Designing a minibinder against PqqD

The site on coenzyme PQQ synthesis protein D (PqqD) from Bacteroidota posed a mixed chemical problem. Its strands offered backbone groups that needed hydrogen-bond partners, beside hydrophobic side chains bordered by charged ones.

Target sequence: MKLTQGTLDKLSDILGQSDYIVRYERGNFQSGWCLLESKKVVVLNKYLDLEGKINTLLDLIPQVSIDIDKLTHESQLLYDDIIKKANLIDPA

Starting 66-residue binder: QAKVEIRMAGGSESLTAEQISNSGNELKPIIANILKEEGVSEELIEKFREAFNEYIKEMVEKAANQ

Modelled complex:
């Protein structure tokens, strides 16, 4: 996976298409996410470099609920690849 | 009945208890403000704060037990 702004945008699209609110905030905190019944929020630390932001999303996406039916075809292919790679690291 | 799930990147494996606590203290009001901007009721936001506090307590305890 290339470490580019385009890649970051595609990862963010997966979350946005599932109605996640993705925000970048300045501060001294670890990026995090919250699901509160009717709202889904992801906060990324704006001071992370491009690689850090991409790696954070790659770590987050397998841990959150994704509405696959709302994903574009491109987003579905990327999501499937992310989940496949996550399953190879996390043995059943 | 409000389901609340919370996670911070890094987890207890890479952060000290103090780092987890400090990070949570900054992140909690950031998320609460976003929820407020999105029209979430103060009742639900308070439930978020309670769940966030419990999550941070658990992560701090895990870090302290390593």

All structures and binding outcomes came from computed models of the interface, and none was measured. Each variant was built on and compared with the reference, the best design so far, which was initially the starting binder. Replacements always refer to the binder, and target residues are identified as such.

1. Once V4->P, R7->E, I31->L and E42->D were introduced, predicted binding stayed about the same. E7 kept its backbone bond and packing with target W33 but lost the hydrogen bond to target Q63. L31 reached target V41 and V43 as well as C34, so gains may have offset losses.

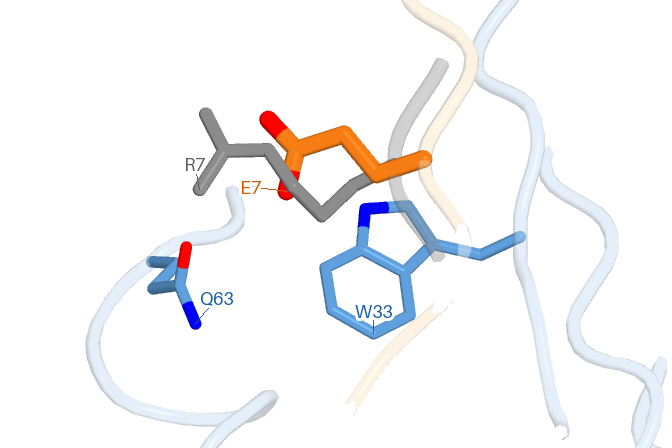
R7->E near target W33 and Q63, with the old side chain gray, the new one orange and target residues blue. Here and below, any dashes link polar atoms that lie close in one sampled model; the description keeps to bonds found in a majority of the models.

2. The variant with A2->T, R7->Q, A9->Q and L15->I showed essentially unchanged predicted binding. Q9 gained a hydrogen bond to target T56, while Q7 lost the one to target Q63. Both kept their backbone partners, which perhaps mattered more.

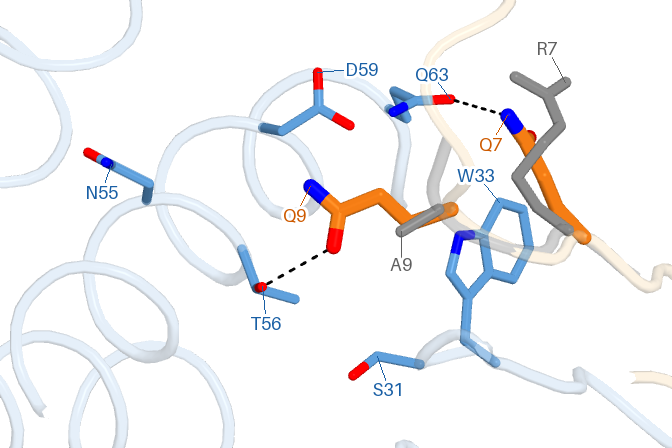
R7->Q and A9->Q near target S31, W33, T56 and Q63.

3. For I31->Q, the predicted change in binding was a large decrease. Isoleucine had rested against target C34, and the variant could not be placed reliably. An amide in these hydrophobic surroundings would probably give up water without finding new partners.

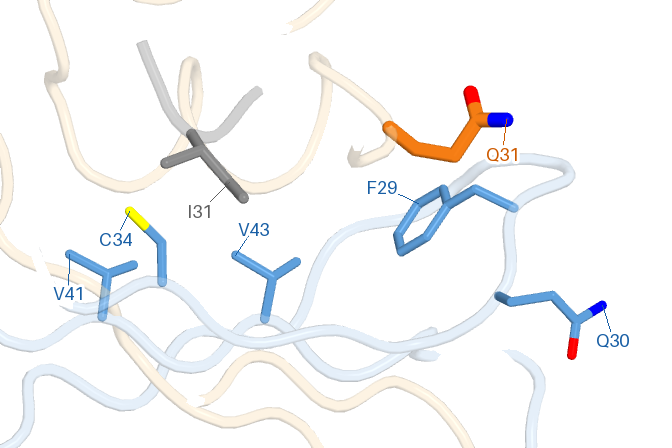
I31->Q laid onto the reference pose, near target C34, V41 and V43.

4. Taken together, A2->Y, S23->V, I34->W and E37->Y appeared to disfavor modelled binding strongly. I34 had lain against target R23 and V41, and binder E37 had formed a salt bridge with that arginine. No dependable complex emerged, so crowding and lost charge pairing remained only possible causes.

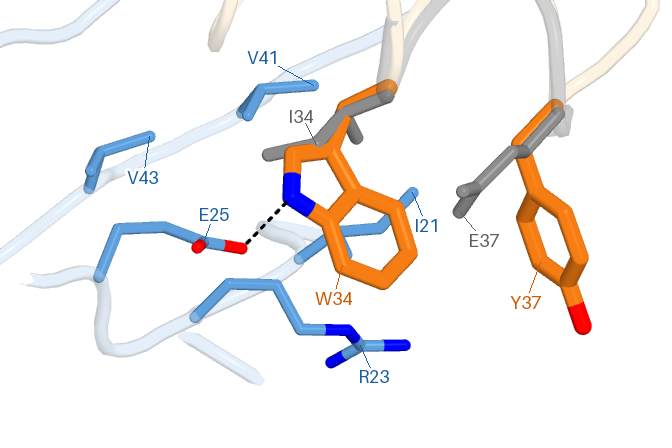
I34->W and E37->Y near target I21, R23 and V41.

5. Once Q1->M, K3->R, S23->Q and E37->A were introduced, the predicted interaction weakened. Q23 preserved serine's contacts, but A37 lost the salt bridge to target R23, and binder L15 left target Q30. Either loss could have contributed.

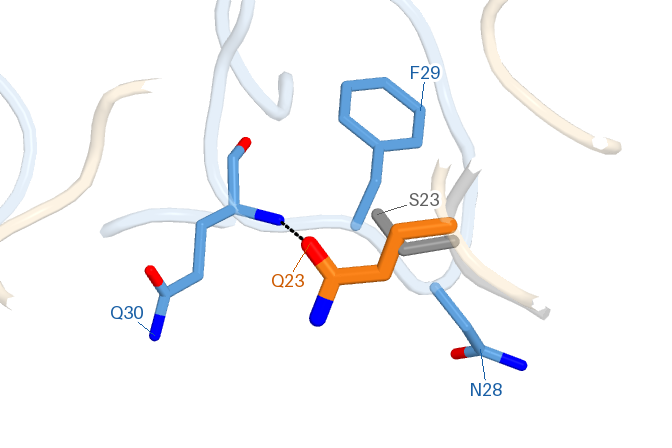
S23->Q near target N28, F29 and Q30.

6. The variant with E5->P, S23->A, L27->K and E38->Q showed greatly reduced predicted binding, and its placement was uncertain. Proline lacks the amide hydrogen that E5 may have used in pairing with target L35. Lysine also brought charge where L27 had covered target F29 and V43.

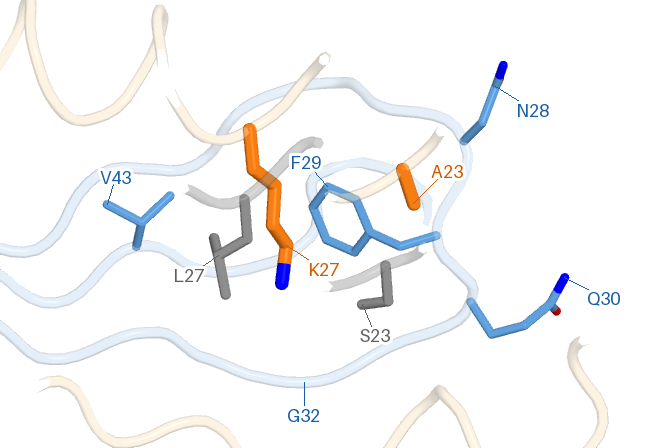
L27->K and S23->A near target F29, Q30 and V43.

7. For R7->L, the computed change in binding was a decrease. Leucine retained the contacts with target W33 but could only touch target Q63, where arginine had hydrogen-bonded. That loss was at best a partial explanation, since variants 1 and 2 had tolerated it alongside other replacements.

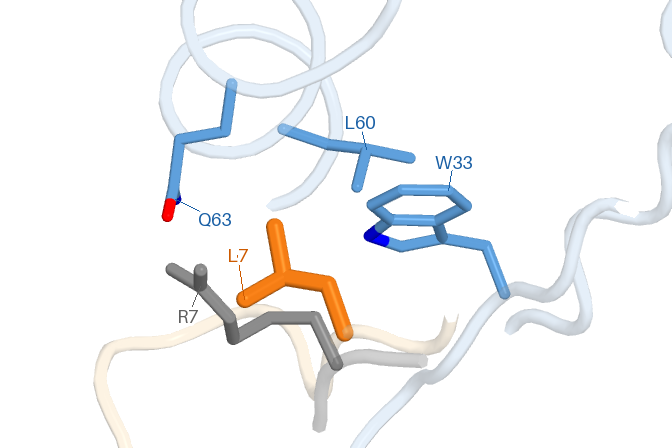
R7->L near target W33, L60 and Q63.

8. Taken on its own, G11->Q appeared neutral for predicted binding. Neither residue made a lasting target contact from this loop, and the starting design remained the reference.

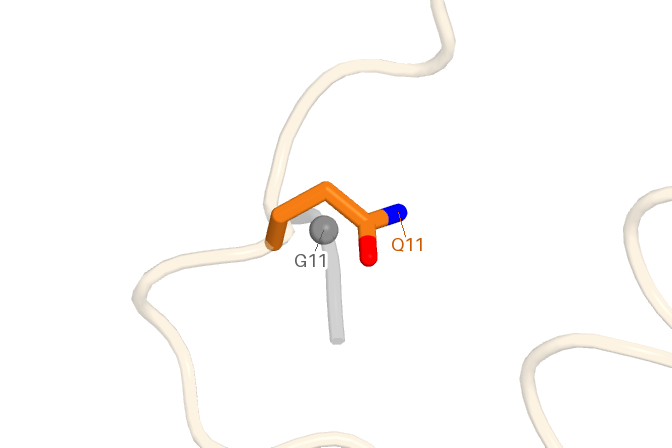
G11->Q, with no target residue close enough to draw.

9. Once R7->E, A9->G, G10->M and E38->Q were introduced, the predicted interaction strengthened greatly, and this became the reference. The strand pairing slid by two residues: binder E5, E7 and G9 now bonded to the backbones of target E37, L35 and W33, replacing target L35, W33 and S31. M10 gained packing against target Q30, while Q38 exchanged a salt bridge with target R23 for contact with target K39. The new register plausibly helped, though no single replacement could take the credit.

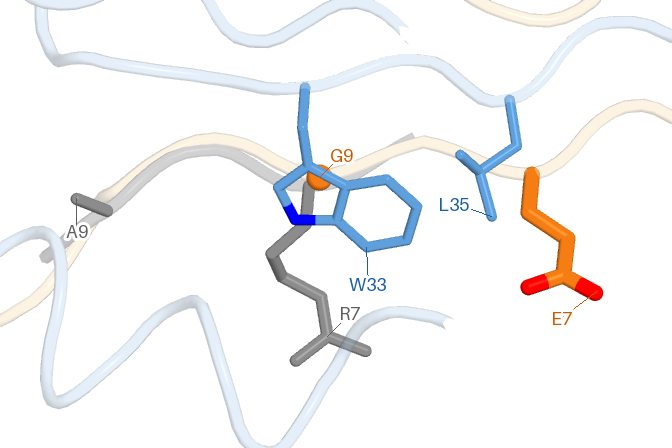
R7->E and A9->G near target W33 and L35, with the old binder laid onto the new pose.

10. The variant with E5->D, E26->S, L35->R and E37->Q showed much weaker predicted binding and no trustworthy arrangement. Binder L35 had met target L36, a hydrophobic partner probably ill suited to arginine. Shortening E26 also put contacts with target N28 and F29 at risk.

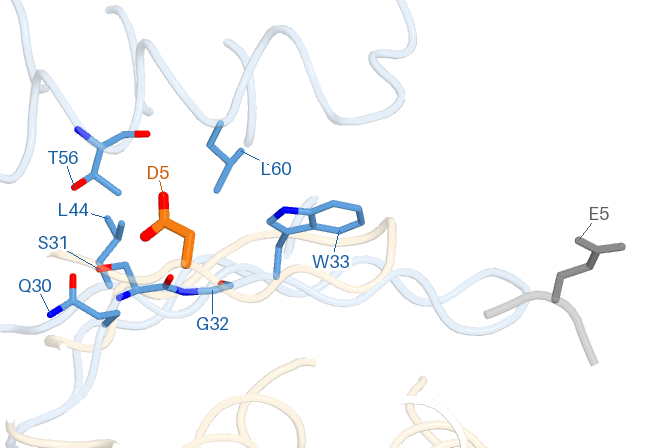
E5->D laid onto the reference pose, with target S31, G32 and W33.

11. For E7->A, G9->N, L35->A and F48->I, the result was a large fall in predicted binding. The strand returned to its original register, with A7 bonded to target W33 and N9 to target S31. A35 also lost contact with target L36, although I48 now reached it.

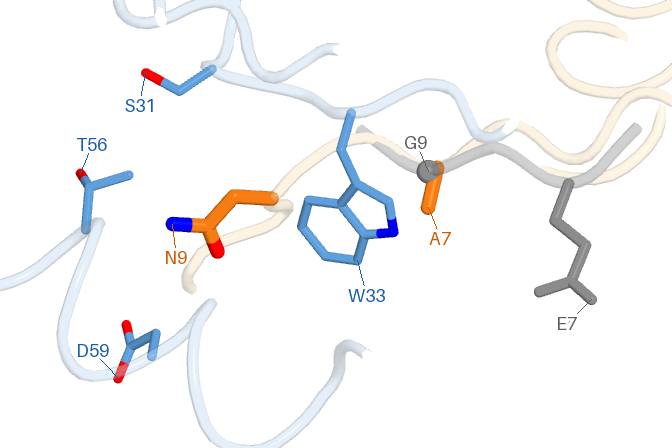
E7->A and G9->N near target S31 and W33, with the old binder laid onto the new pose.

12. As a group, M10->S, L15->Q, I31->V and V40->M appeared to disfavor computed binding strongly. S10 lost methionine's packing against target Q30, and V31 only grazed target C34. The smaller side chains probably loosened the fit, despite M40 adding contact with target L36.

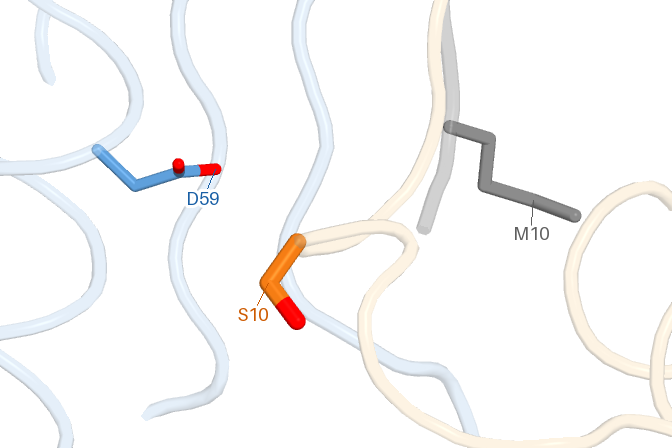
M10->S near target D59, with the old binder laid onto the new pose.

13. Once E7->I, G9->M, E26->V and Q38->W were introduced, the modelled interaction weakened sharply. The binder shifted, and positions 5, 7 and 9 lost their backbone bonds, while V26 could not hydrogen-bond to target N28. New packing, including M9 against target L60 and Q63, apparently did not compensate.

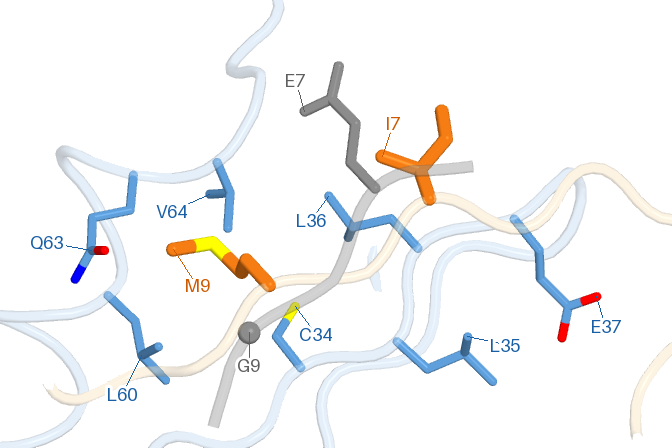
G9->M and E7->I near target L36, L60 and Q63.

14. The G9->Q variant showed reduced predicted binding. Glutamine gained a hydrogen bond to target T56, but its backbone paired with target S31 instead of W33, and binder E5 slipped back to target L35. This isolated replacement suggested that glycine supported the newer register. In variant 2, where Q9 had been tolerated, there had been no such register to lose.

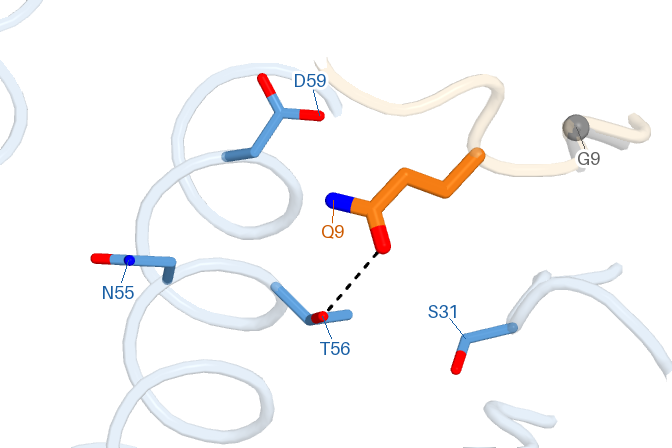
G9->Q near target S31 and T56, with the old binder laid onto the new pose.

15. For E5->Y, I6->A, L27->F and F48->I, predicted binding dropped steeply. Binder I6 had contacted target L36, L27 had met target F29 and V43, and F48 had touched target C34. Resizing them together may have spoiled the fit, but there was no reliable structure to show how.

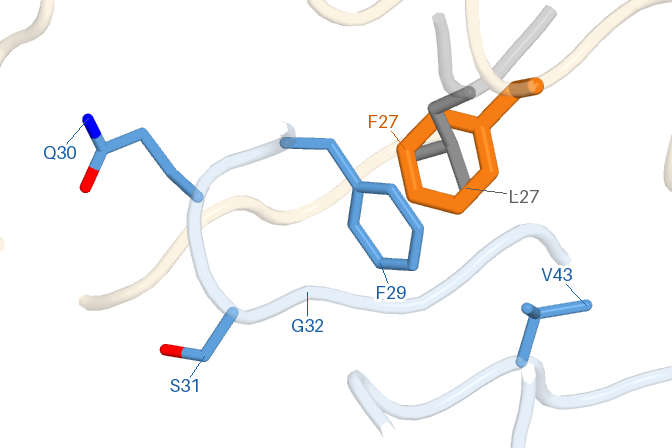
L27->F near target F29, G32 and V43.

16. Taken together, E7->D, G9->M, E26->L and L35->H appeared highly unfavorable for predicted binding. The binder moved, and its strand lost backbone bonds to target W33, L35 and E37. H35 still touched target L36, so disrupted strand pairing seemed the likelier explanation.

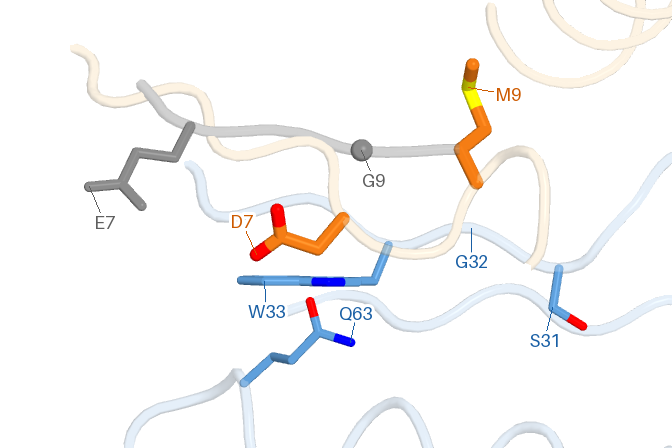
E7->D and G9->M near target S31 and W33, with the old binder laid onto the new pose.

17. Once E5->R was introduced, the predicted interaction strengthened, and this became the reference. The backbone hydrogen bonds with target E37 were unchanged, so the contacts did not explain the gain. Swapping a negative charge for a positive one near that glutamate may have improved the electrostatics.

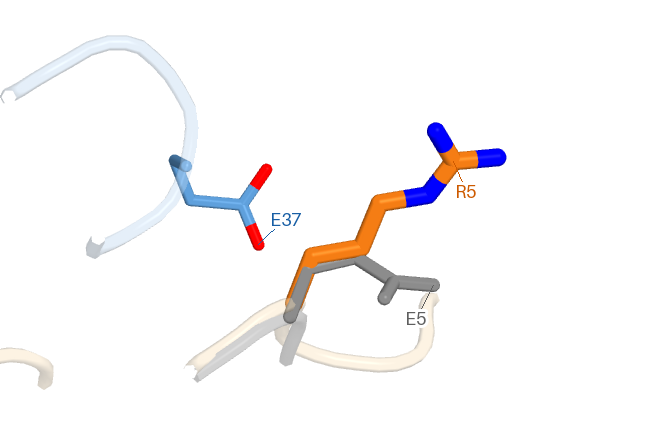
E5->R near target E37.

18. The variant with L27->V, L35->M, Q38->E and V40->I showed far weaker predicted binding. E38 regained the salt bridge with target R23 but lost glutamine's contacts with target K39. Although the hydrophobic replacements kept their partners, the binder shifted, R5 lost its bonds to target E37, and I6 left target L36.

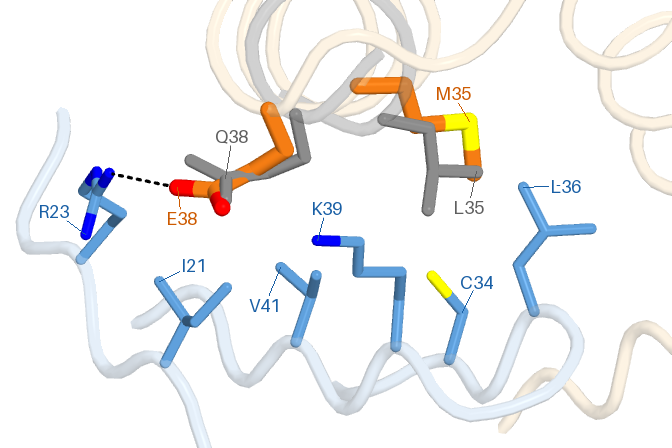
Q38->E and L35->M near target I21, R23, L36 and K39.

The best design was variant 17, which carried E5->R, R7->E, A9->G, G10->M and E38->Q. It was predicted to bind far better than the start, with a confidently modelled interface.

Final sequence: QAKVRIEMGMGSESLTAEQISNSGNELKPIIANILKEQGVSEELIEKFREAFNEYIKEMVEKAANQ

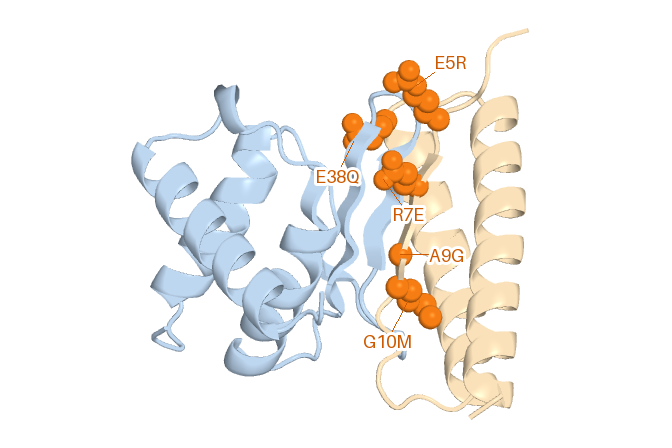
The final complex, with the target pale blue, the binder pale orange and side chains that differ from the start as orange spheres.

The predictions favored a binder whose backbone at positions 5, 7, 9 and 11 paired with target E37, L35, W33 and S31. Arginine at 5 and glycine at 9 had support from single replacements, whereas E7, M10 and Q38 were favored only as part of a group. Beside the strand, hydrophobic binder residues I6, L27, I30, I31, I34, L35 and F48 covered target F29, C34, L36, V41 and V43. At the polar rim, binder E26 hydrogen-bonded to target N28, and binder E37 paired with target R23. The predictions argued against a polar residue at binder position 31 and a larger one at 9. Less directly, they also disfavored charging or shrinking the hydrophobic face, and trading backbone pairing for extra side-chain contacts.